User: The target is the DUF551 domain-containing protein from Escherichia coli.

Target sequence: MPEFDGPTPVTPDGWISCSERMPNDAQWCVVNTEYGYYVQCWSEGQGWLGDDISIPKCDVINWMPLPEPPQG

Starting nanobody, numbered sequentially along the chain: QVQLVESGGGLVQAGGSLRLSCGASGTISSMLEVGWYRQASGKQRELVASIIIYFPPNYADSVKGRFTISRDNAKNTVYLQMNSLKPEDTAVYYCKALLYLGGDIYSYWGQGTQVTVSS

This is the structural model for those sequences.
Amino acid sequence: MPEFDGPTPVTPDGWISCSERMPNDAQWCVVNTEYGYYVQCWSEGQGWLGDDISIPKCDVINWMPLPEPPQG
Amino acid sequence: QVQLVESGGGLVQAGGSLRLSCGASGTISSMLEVGWYRQASGKQRELVASIIIYFPPNYADSVKGRFTISRDNAKNTVYLQMNSLKPEDTAVYYCKALLYLGGDIYSYWGQGTQVTVSS
Repeated sequence: MPEFDGPTPVTPDGWISCSERMPNDAQWCVVNTEYGYYVQCWSEGQGWLGDDISIPKCDVINWMPLPEPPQG
Repeated sequence: QVQLVESGGGLVQAGGSLRLSCGASGTISSMLEVGWYRQASGKQRELVASIIIYFPPNYADSVKGRFTISRDNAKNTVYLQMNSLKPEDTAVYYCKALLYLGGDIYSYWGQGTQVTVSS
């Protein structure tokens, strides 16, 4: 992953293992998979839910909270 | 509201190249994710390529090595460079942007641009 020059870290330290903890219900996240990165919402009853495509739980390696956009 | 307008589609022979453009009325650098989807006649729409802010691009397996997504923040434009085109790439291609605001996701779609690859 490229280094991020700003104050926000872009490192493995930002990733959270699903075995350590899951996000809150209805929390939007970026998930890491062998196929790439996806924006997903964690639903305690349904698993990962996407705006267009939903990633199966078994395909998610780890996750991180969705950062706020720079303007908001 | 974000308005998205695609261009660059058309008819091309197999093995050829096209570059799709997506112009946005909003600032693309502030969007959580920008990407390209396609829908062939009678098929479900599928993700082709996307960029989540601060992350490297995603590609569908069927286009890896042939397509490249990029964005030019100065021109507020997202591109899809399509090389080594195949007839199975024939579809309407849509630009999509995701805005994350107030804890919610809002999606905006362009009108679509037809890409036709003849054998």

Model: All structures and binding changes here are computed predictions, not laboratory measurements.

User: What happens when the binder's Ser107, in CDR3, changes to Asp?

Model: The variant is a poorer predicted binder than the starting design. Serine only grazes the target's Asp51, while aspartate puts a second negative charge beside it, which probably causes repulsion.

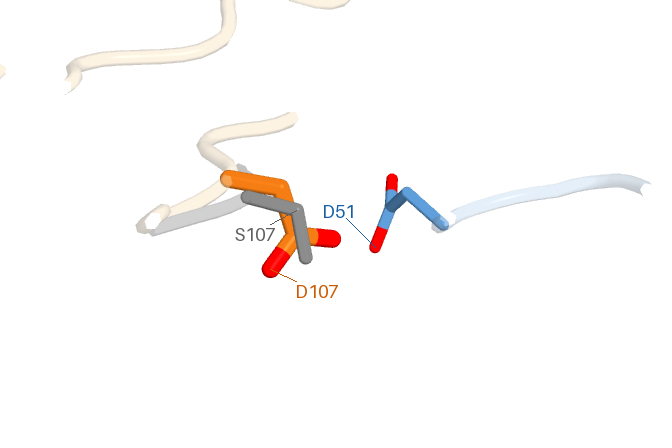
Ser107 to Asp near the target's Asp51, with the old side chain gray, the new one orange and target residues blue. Dashes in these pictures mark polar contacts in a single prediction; the description keeps to bonds found in a majority of the models.

User: What about Ile53 to Val in CDR2, with Tyr100 to Met in CDR3?

Model: Together they give a poorer predicted binder. Valine keeps isoleucine's contact with the target's Pro70. Tyrosine lies against the target's Trp28, Leu66 and Glu68, whereas methionine only brushes the last two. Losing the ring may matter, but neither change is tested alone.

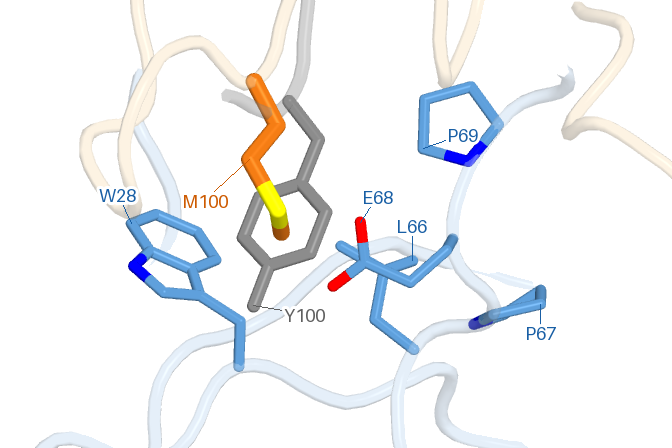
Tyr100 to Met, with the target's Trp28, Leu66 and Glu68.

User: And Phe55 to Tyr in CDR2, with Tyr100 to Phe?

Model: This is also a poorer predicted binder. The original Phe55 nestles among the target's Trp15, Val30, Tyr37 and Met64. One ring gains a hydroxyl and the other loses one, but the variant cannot be placed reliably on the target, so the cause stays open.

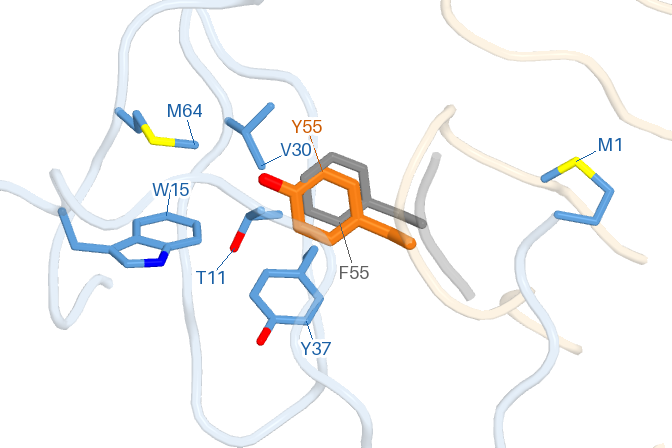
Phe55 to Tyr, with the target's Trp15, Val30, Tyr37 and Met64.

User: How does Asn58 to Asp, in CDR2, fare?

Model: It makes a poorer predicted binder. Asparagine hydrogen-bonds to the backbone of the target's Tyr37. The new arrangement is uncertain, but aspartate adds a negative charge and lacks the amide's hydrogen-bond donor, and either could hurt.

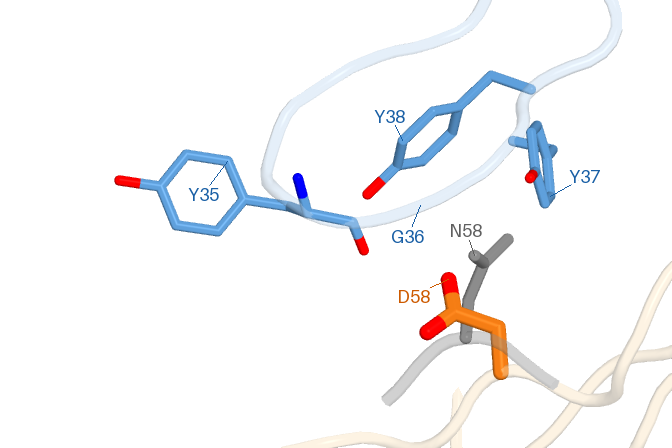
Asn58 to Asp, beside target residues Tyr35 to Tyr38.

User: What does Ile52 to Val do in CDR2?

Model: The result is a poorer predicted binder. Both side chains touch the target's Val30, Tyr37, Tyr38 and Val39, so the contacts alone don't explain it. Valine, one carbon smaller, may fill this hydrophobic spot less snugly.

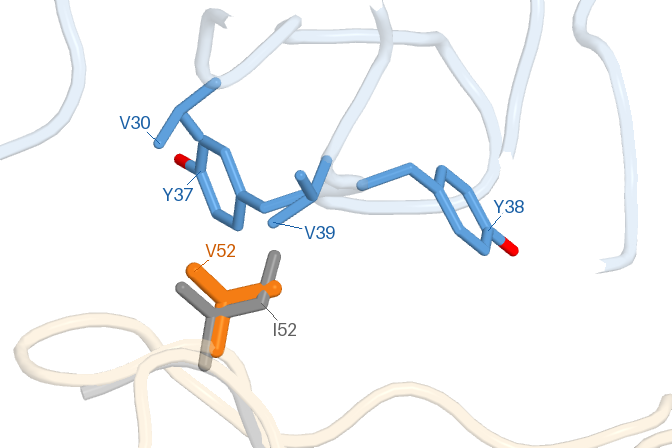
Ile52 to Val, with the target's Val30, Tyr37, Tyr38 and Val39.

User: What about Asn58 to Arg?

Model: That is a better predicted binder and becomes the best design so far. Arginine keeps the hydrogen bond to the backbone of the target's Tyr37 and also rests against its Gly36 and Tyr38, which plausibly helps. Elsewhere, the binder's own Tyr37, in the framework, gains a hydrogen bond to the target's Asp52.

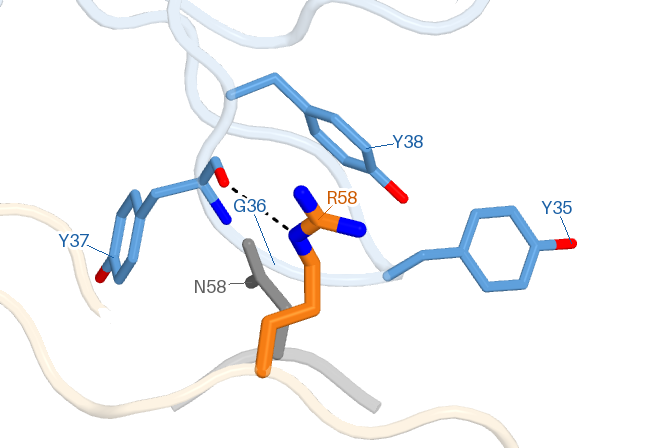
Asn58 to Arg, with the target's Gly36, Tyr37 and Tyr38.

User: Next, what about Glu33 to Lys in CDR1, with Ile105 to Phe in CDR3?

Model: The pair yields a much poorer predicted binder than the best design so far. Before the changes, Glu33 skims the target's Val39 and Ile105 leans on its Trp28. Afterward there is no dependable model of the complex, and the charge reversal cannot be separated from the added bulk.

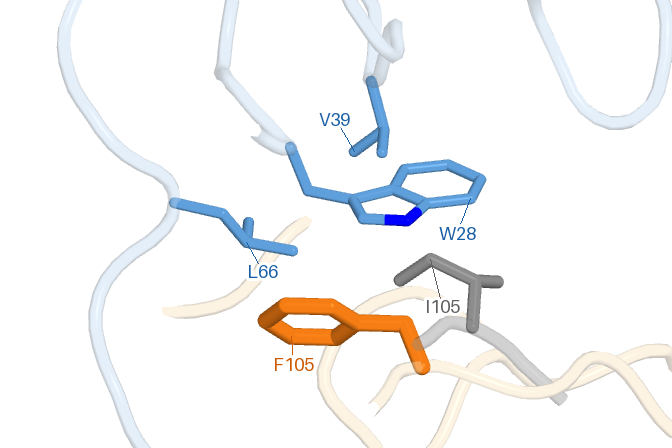
Ile105 to Phe, with the target's Trp28, Val39 and Leu66.

User: And Phe55 to Ile?

Model: This too is a much poorer predicted binder. How it sits is unclear, but a short, branched side chain probably cannot replace the flat ring among the target's Trp15, Val30, Tyr37 and Met64.

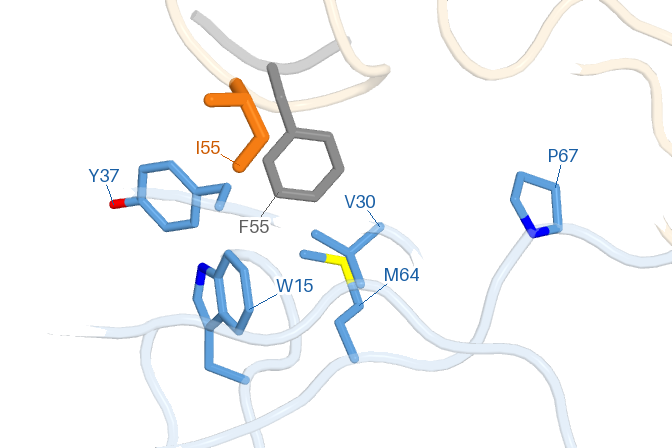
Phe55 to Ile, with the target's Trp15, Val30, Tyr37 and Met64.

User: What comes of Tyr54 to Glu, in CDR2?

Model: A poorer predicted binder comes of it. Tyrosine rests on the target's Pro67, while glutamate finds no lasting partner. Aromatic rings pair well with proline, so that lost contact is a likely cause.

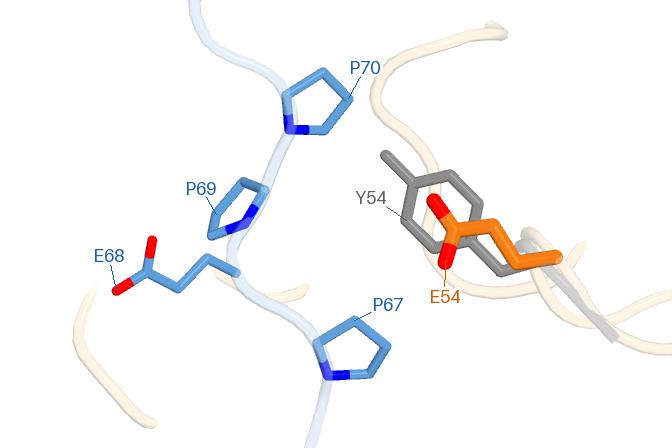
Tyr54 to Glu, beside target residues Pro67 to Pro70.

User: How about Arg58 to Lys?

Model: It is about as good a predicted binder, and arginine stays. Lysine loses the target's Gly36 but keeps the backbone hydrogen bond to Tyr37 and the contact with Tyr38, suggesting those two matter more.

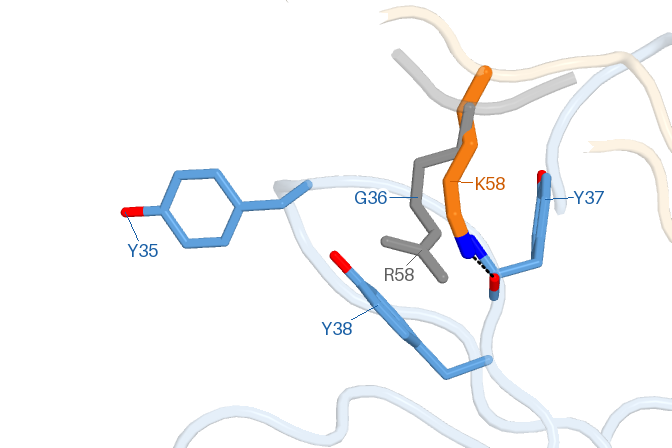
Arg58 to Lys, with the target's Gly36, Tyr37 and Tyr38.

User: What does Leu32 to Ile do in CDR1?

Model: It produces a better predicted binder, now the best design so far, with Arg58 carried along. Leucine touches the target's Val39 and Leu66; isoleucine touches Leu66 and Pro67, and the binder's Ile53 gains the target's Pro69. The different branching may seat the binder better against this proline-rich loop.

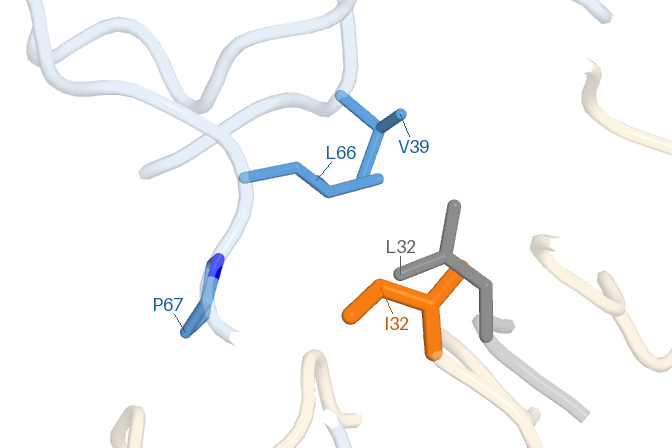
Leu32 to Ile, with the target's Val39, Leu66 and Pro67.

User: And Phe55 to Leu?

Model: Leucine gives a poorer predicted binder. Here phenylalanine reaches the target's Thr11, Pro12, Trp15, Val30, Tyr37 and Met64, of which leucine keeps only Tyr37. The binder's hydrogen bond to the target's Asp52 also disappears. As with isoleucine, being hydrophobic seems insufficient without the ring.

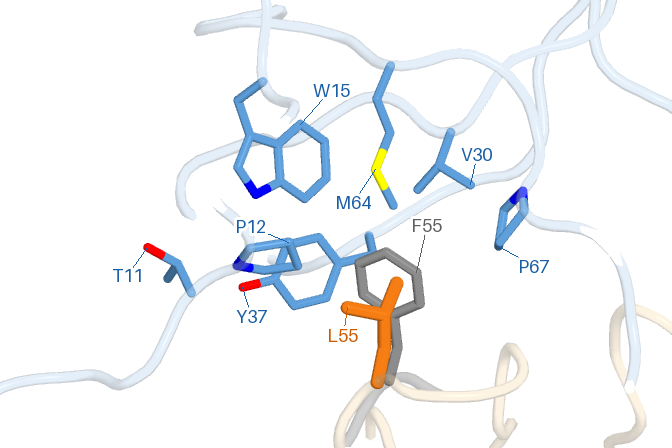
Phe55 to Leu, with the target's Thr11, Pro12, Trp15, Val30, Tyr37 and Met64.

User: What happens with Lys96 to Tyr, in CDR3?

Model: The variant is a much poorer predicted binder. Lysine forms a salt bridge with the target's Asp51, which uncharged tyrosine hardly reaches. The binder also loses its Tyr37 hydrogen bond to the target's Asp52 and its Tyr100 contact with the target's Trp28, so the charge pair may anchor its surroundings.

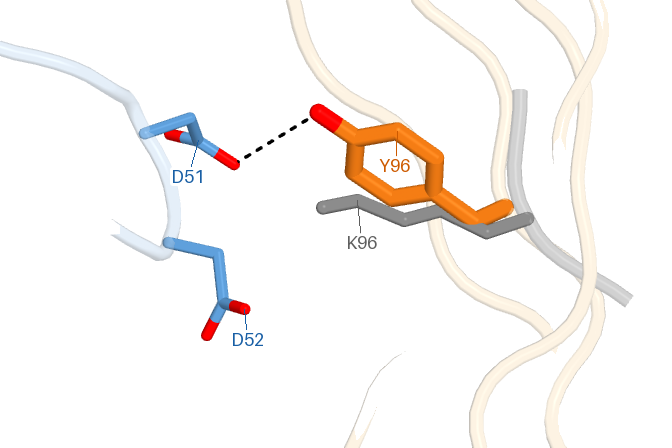
Lys96 to Tyr, with the target's Asp51 and Asp52.

User: What about Asp104 to Thr with Ile105 to Met, both in CDR3?

Model: They make a better predicted binder, and both join Ile32 and Arg58 in the best design so far. Aspartate grazes the target's Trp28 and threonine makes no stable contact, while methionine lies on Trp28 as isoleucine does. Flexible methionine may fit the ring better, or shedding a negative charge may suit this acidic target, but the contacts don't settle which change helps.

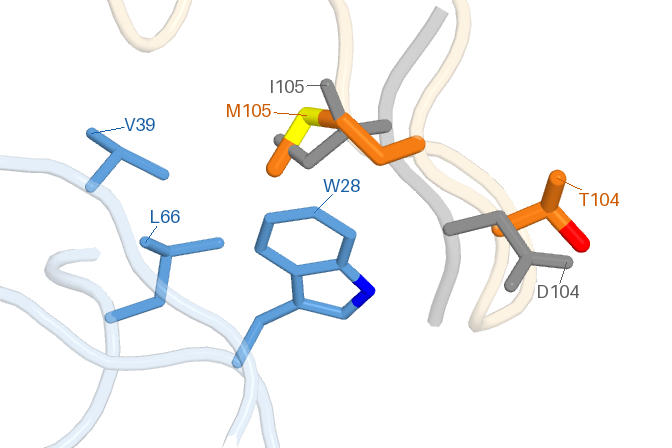
Asp104 to Thr and Ile105 to Met, with the target's Trp28, Val39 and Leu66.

User: How does Ile52 to Phe fare?

Model: It is a much poorer predicted binder, with no trustworthy placement on the target. The ring may be too large for isoleucine's space among the target's Val30, Tyr37, Tyr38 and Val39. Given the valine result, this spot appears selective for size.

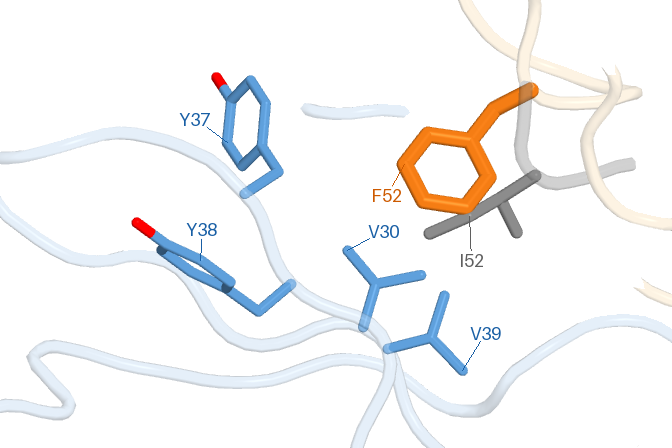
Ile52 to Phe, with the target's Val30, Tyr37, Tyr38 and Val39.

User: And Ile53 to Asn?

Model: Asparagine makes for a much poorer predicted binder. Isoleucine spans the target's Pro67, Pro69 and Pro70, and asparagine holds none of them. The binder's Ile52 also slips off the target's Val30. A polar amide probably has little to offer these nonpolar proline rings.

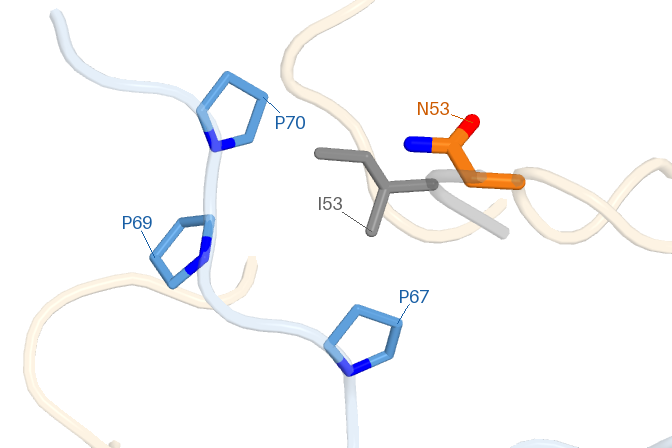
Ile53 to Asn, with the target's Pro67, Pro69 and Pro70.

User: What about Ser29 to Leu in CDR1, with Arg58 to Thr?

Model: This is neither a better nor a poorer predicted binder, so neither change is kept. Leucine, like serine, only brushes the target's Pro69 and Pro70. Threonine retains arginine's backbone hydrogen bond to the target's Tyr37 and touches its Gly36 and Tyr38. Positive charge may therefore be optional at 58, though the paired change leaves some doubt.

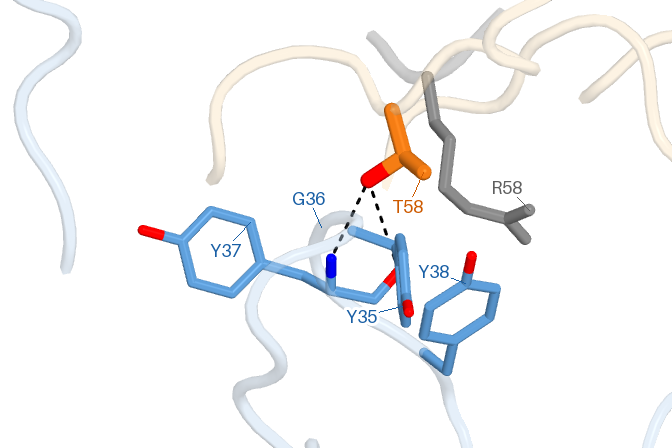
Arg58 to Thr, with the target's Gly36, Tyr37 and Tyr38.

User: What does Pro56 to Trp do in CDR2?

Model: It leads to a poorer predicted binder. Proline sits against the target's Tyr37, whereas tryptophan meets the target's Pro9 instead. That seems a poor trade, and the loop may also miss proline's rigidity.

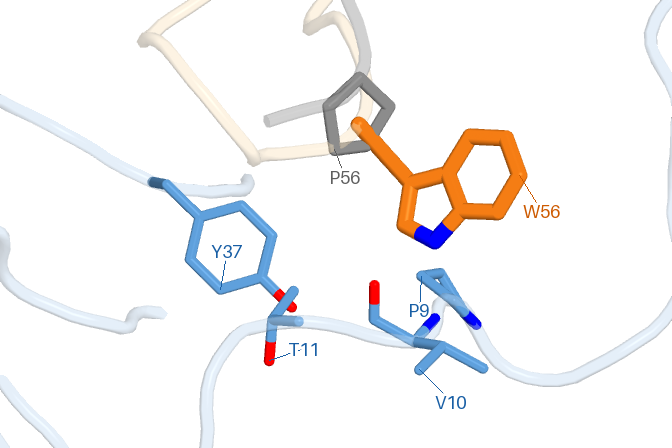
Pro56 to Trp, with the target's Pro9 and Tyr37.

User: And Glu33 to Ser, with Leu99 to Glu in CDR3?

Model: The combination is a poorer predicted binder. Serine loses glutamate's faint contact with the target's Val39, and position 99 has no consistent target contact either way. So little changes at the interface that the cause is unclear.

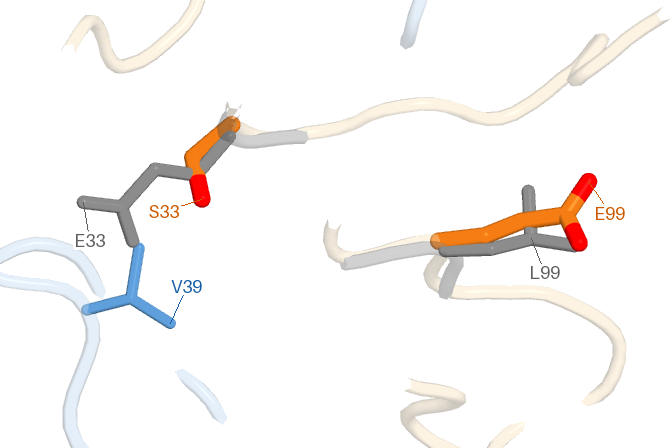
Glu33 to Ser and Leu99 to Glu, with the target's Val39.

User: Which design is best overall, and what does this target want?

Model: The best carries Leu32 to Ile, Asn58 to Arg, Asp104 to Thr and Ile105 to Met. It is a much better predicted binder than the start, with moderate confidence in its modelled interface.

Final sequence: QVQLVESGGGLVQAGGSLRLSCGASGTISSMIEVGWYRQASGKQRELVASIIIYFPPRYADSVKGRFTISRDNAKNTVYLQMNSLKPEDTAVYYCKALLYLGGTMYSYWGQGTQVTVSS

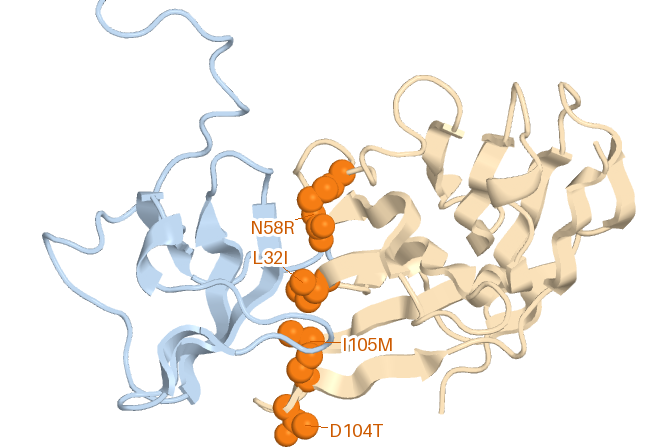
The final complex, with the target pale blue, the binder pale orange and side chains that differ from the start as orange spheres.

The predictions favor a closely fitted, mostly hydrophobic CDR2. In the binder, that means Ile52 against the target's Val30 and Tyr37 to Val39, Ile53 and Tyr54 on the loop from Pro67 to Pro70, Phe55 beside Trp15 and Met64, and Pro56 on Tyr37. Position 58 does best with a side chain that bonds to the target's Tyr37 backbone while touching Tyr38, as arginine and lysine do.

Beyond CDR2, they favor Ile32 on the target's Leu66 and a positive Lys96 facing its Asp51. Tyr100 and Met105 cover the target's Trp28, though neither is tested alone. They disfavor acidic side chains at 54, 58 or 107, resizing Ile52, making 53 polar, removing the ring at 55, adding bulk at 56 and giving up the salt bridge at 96.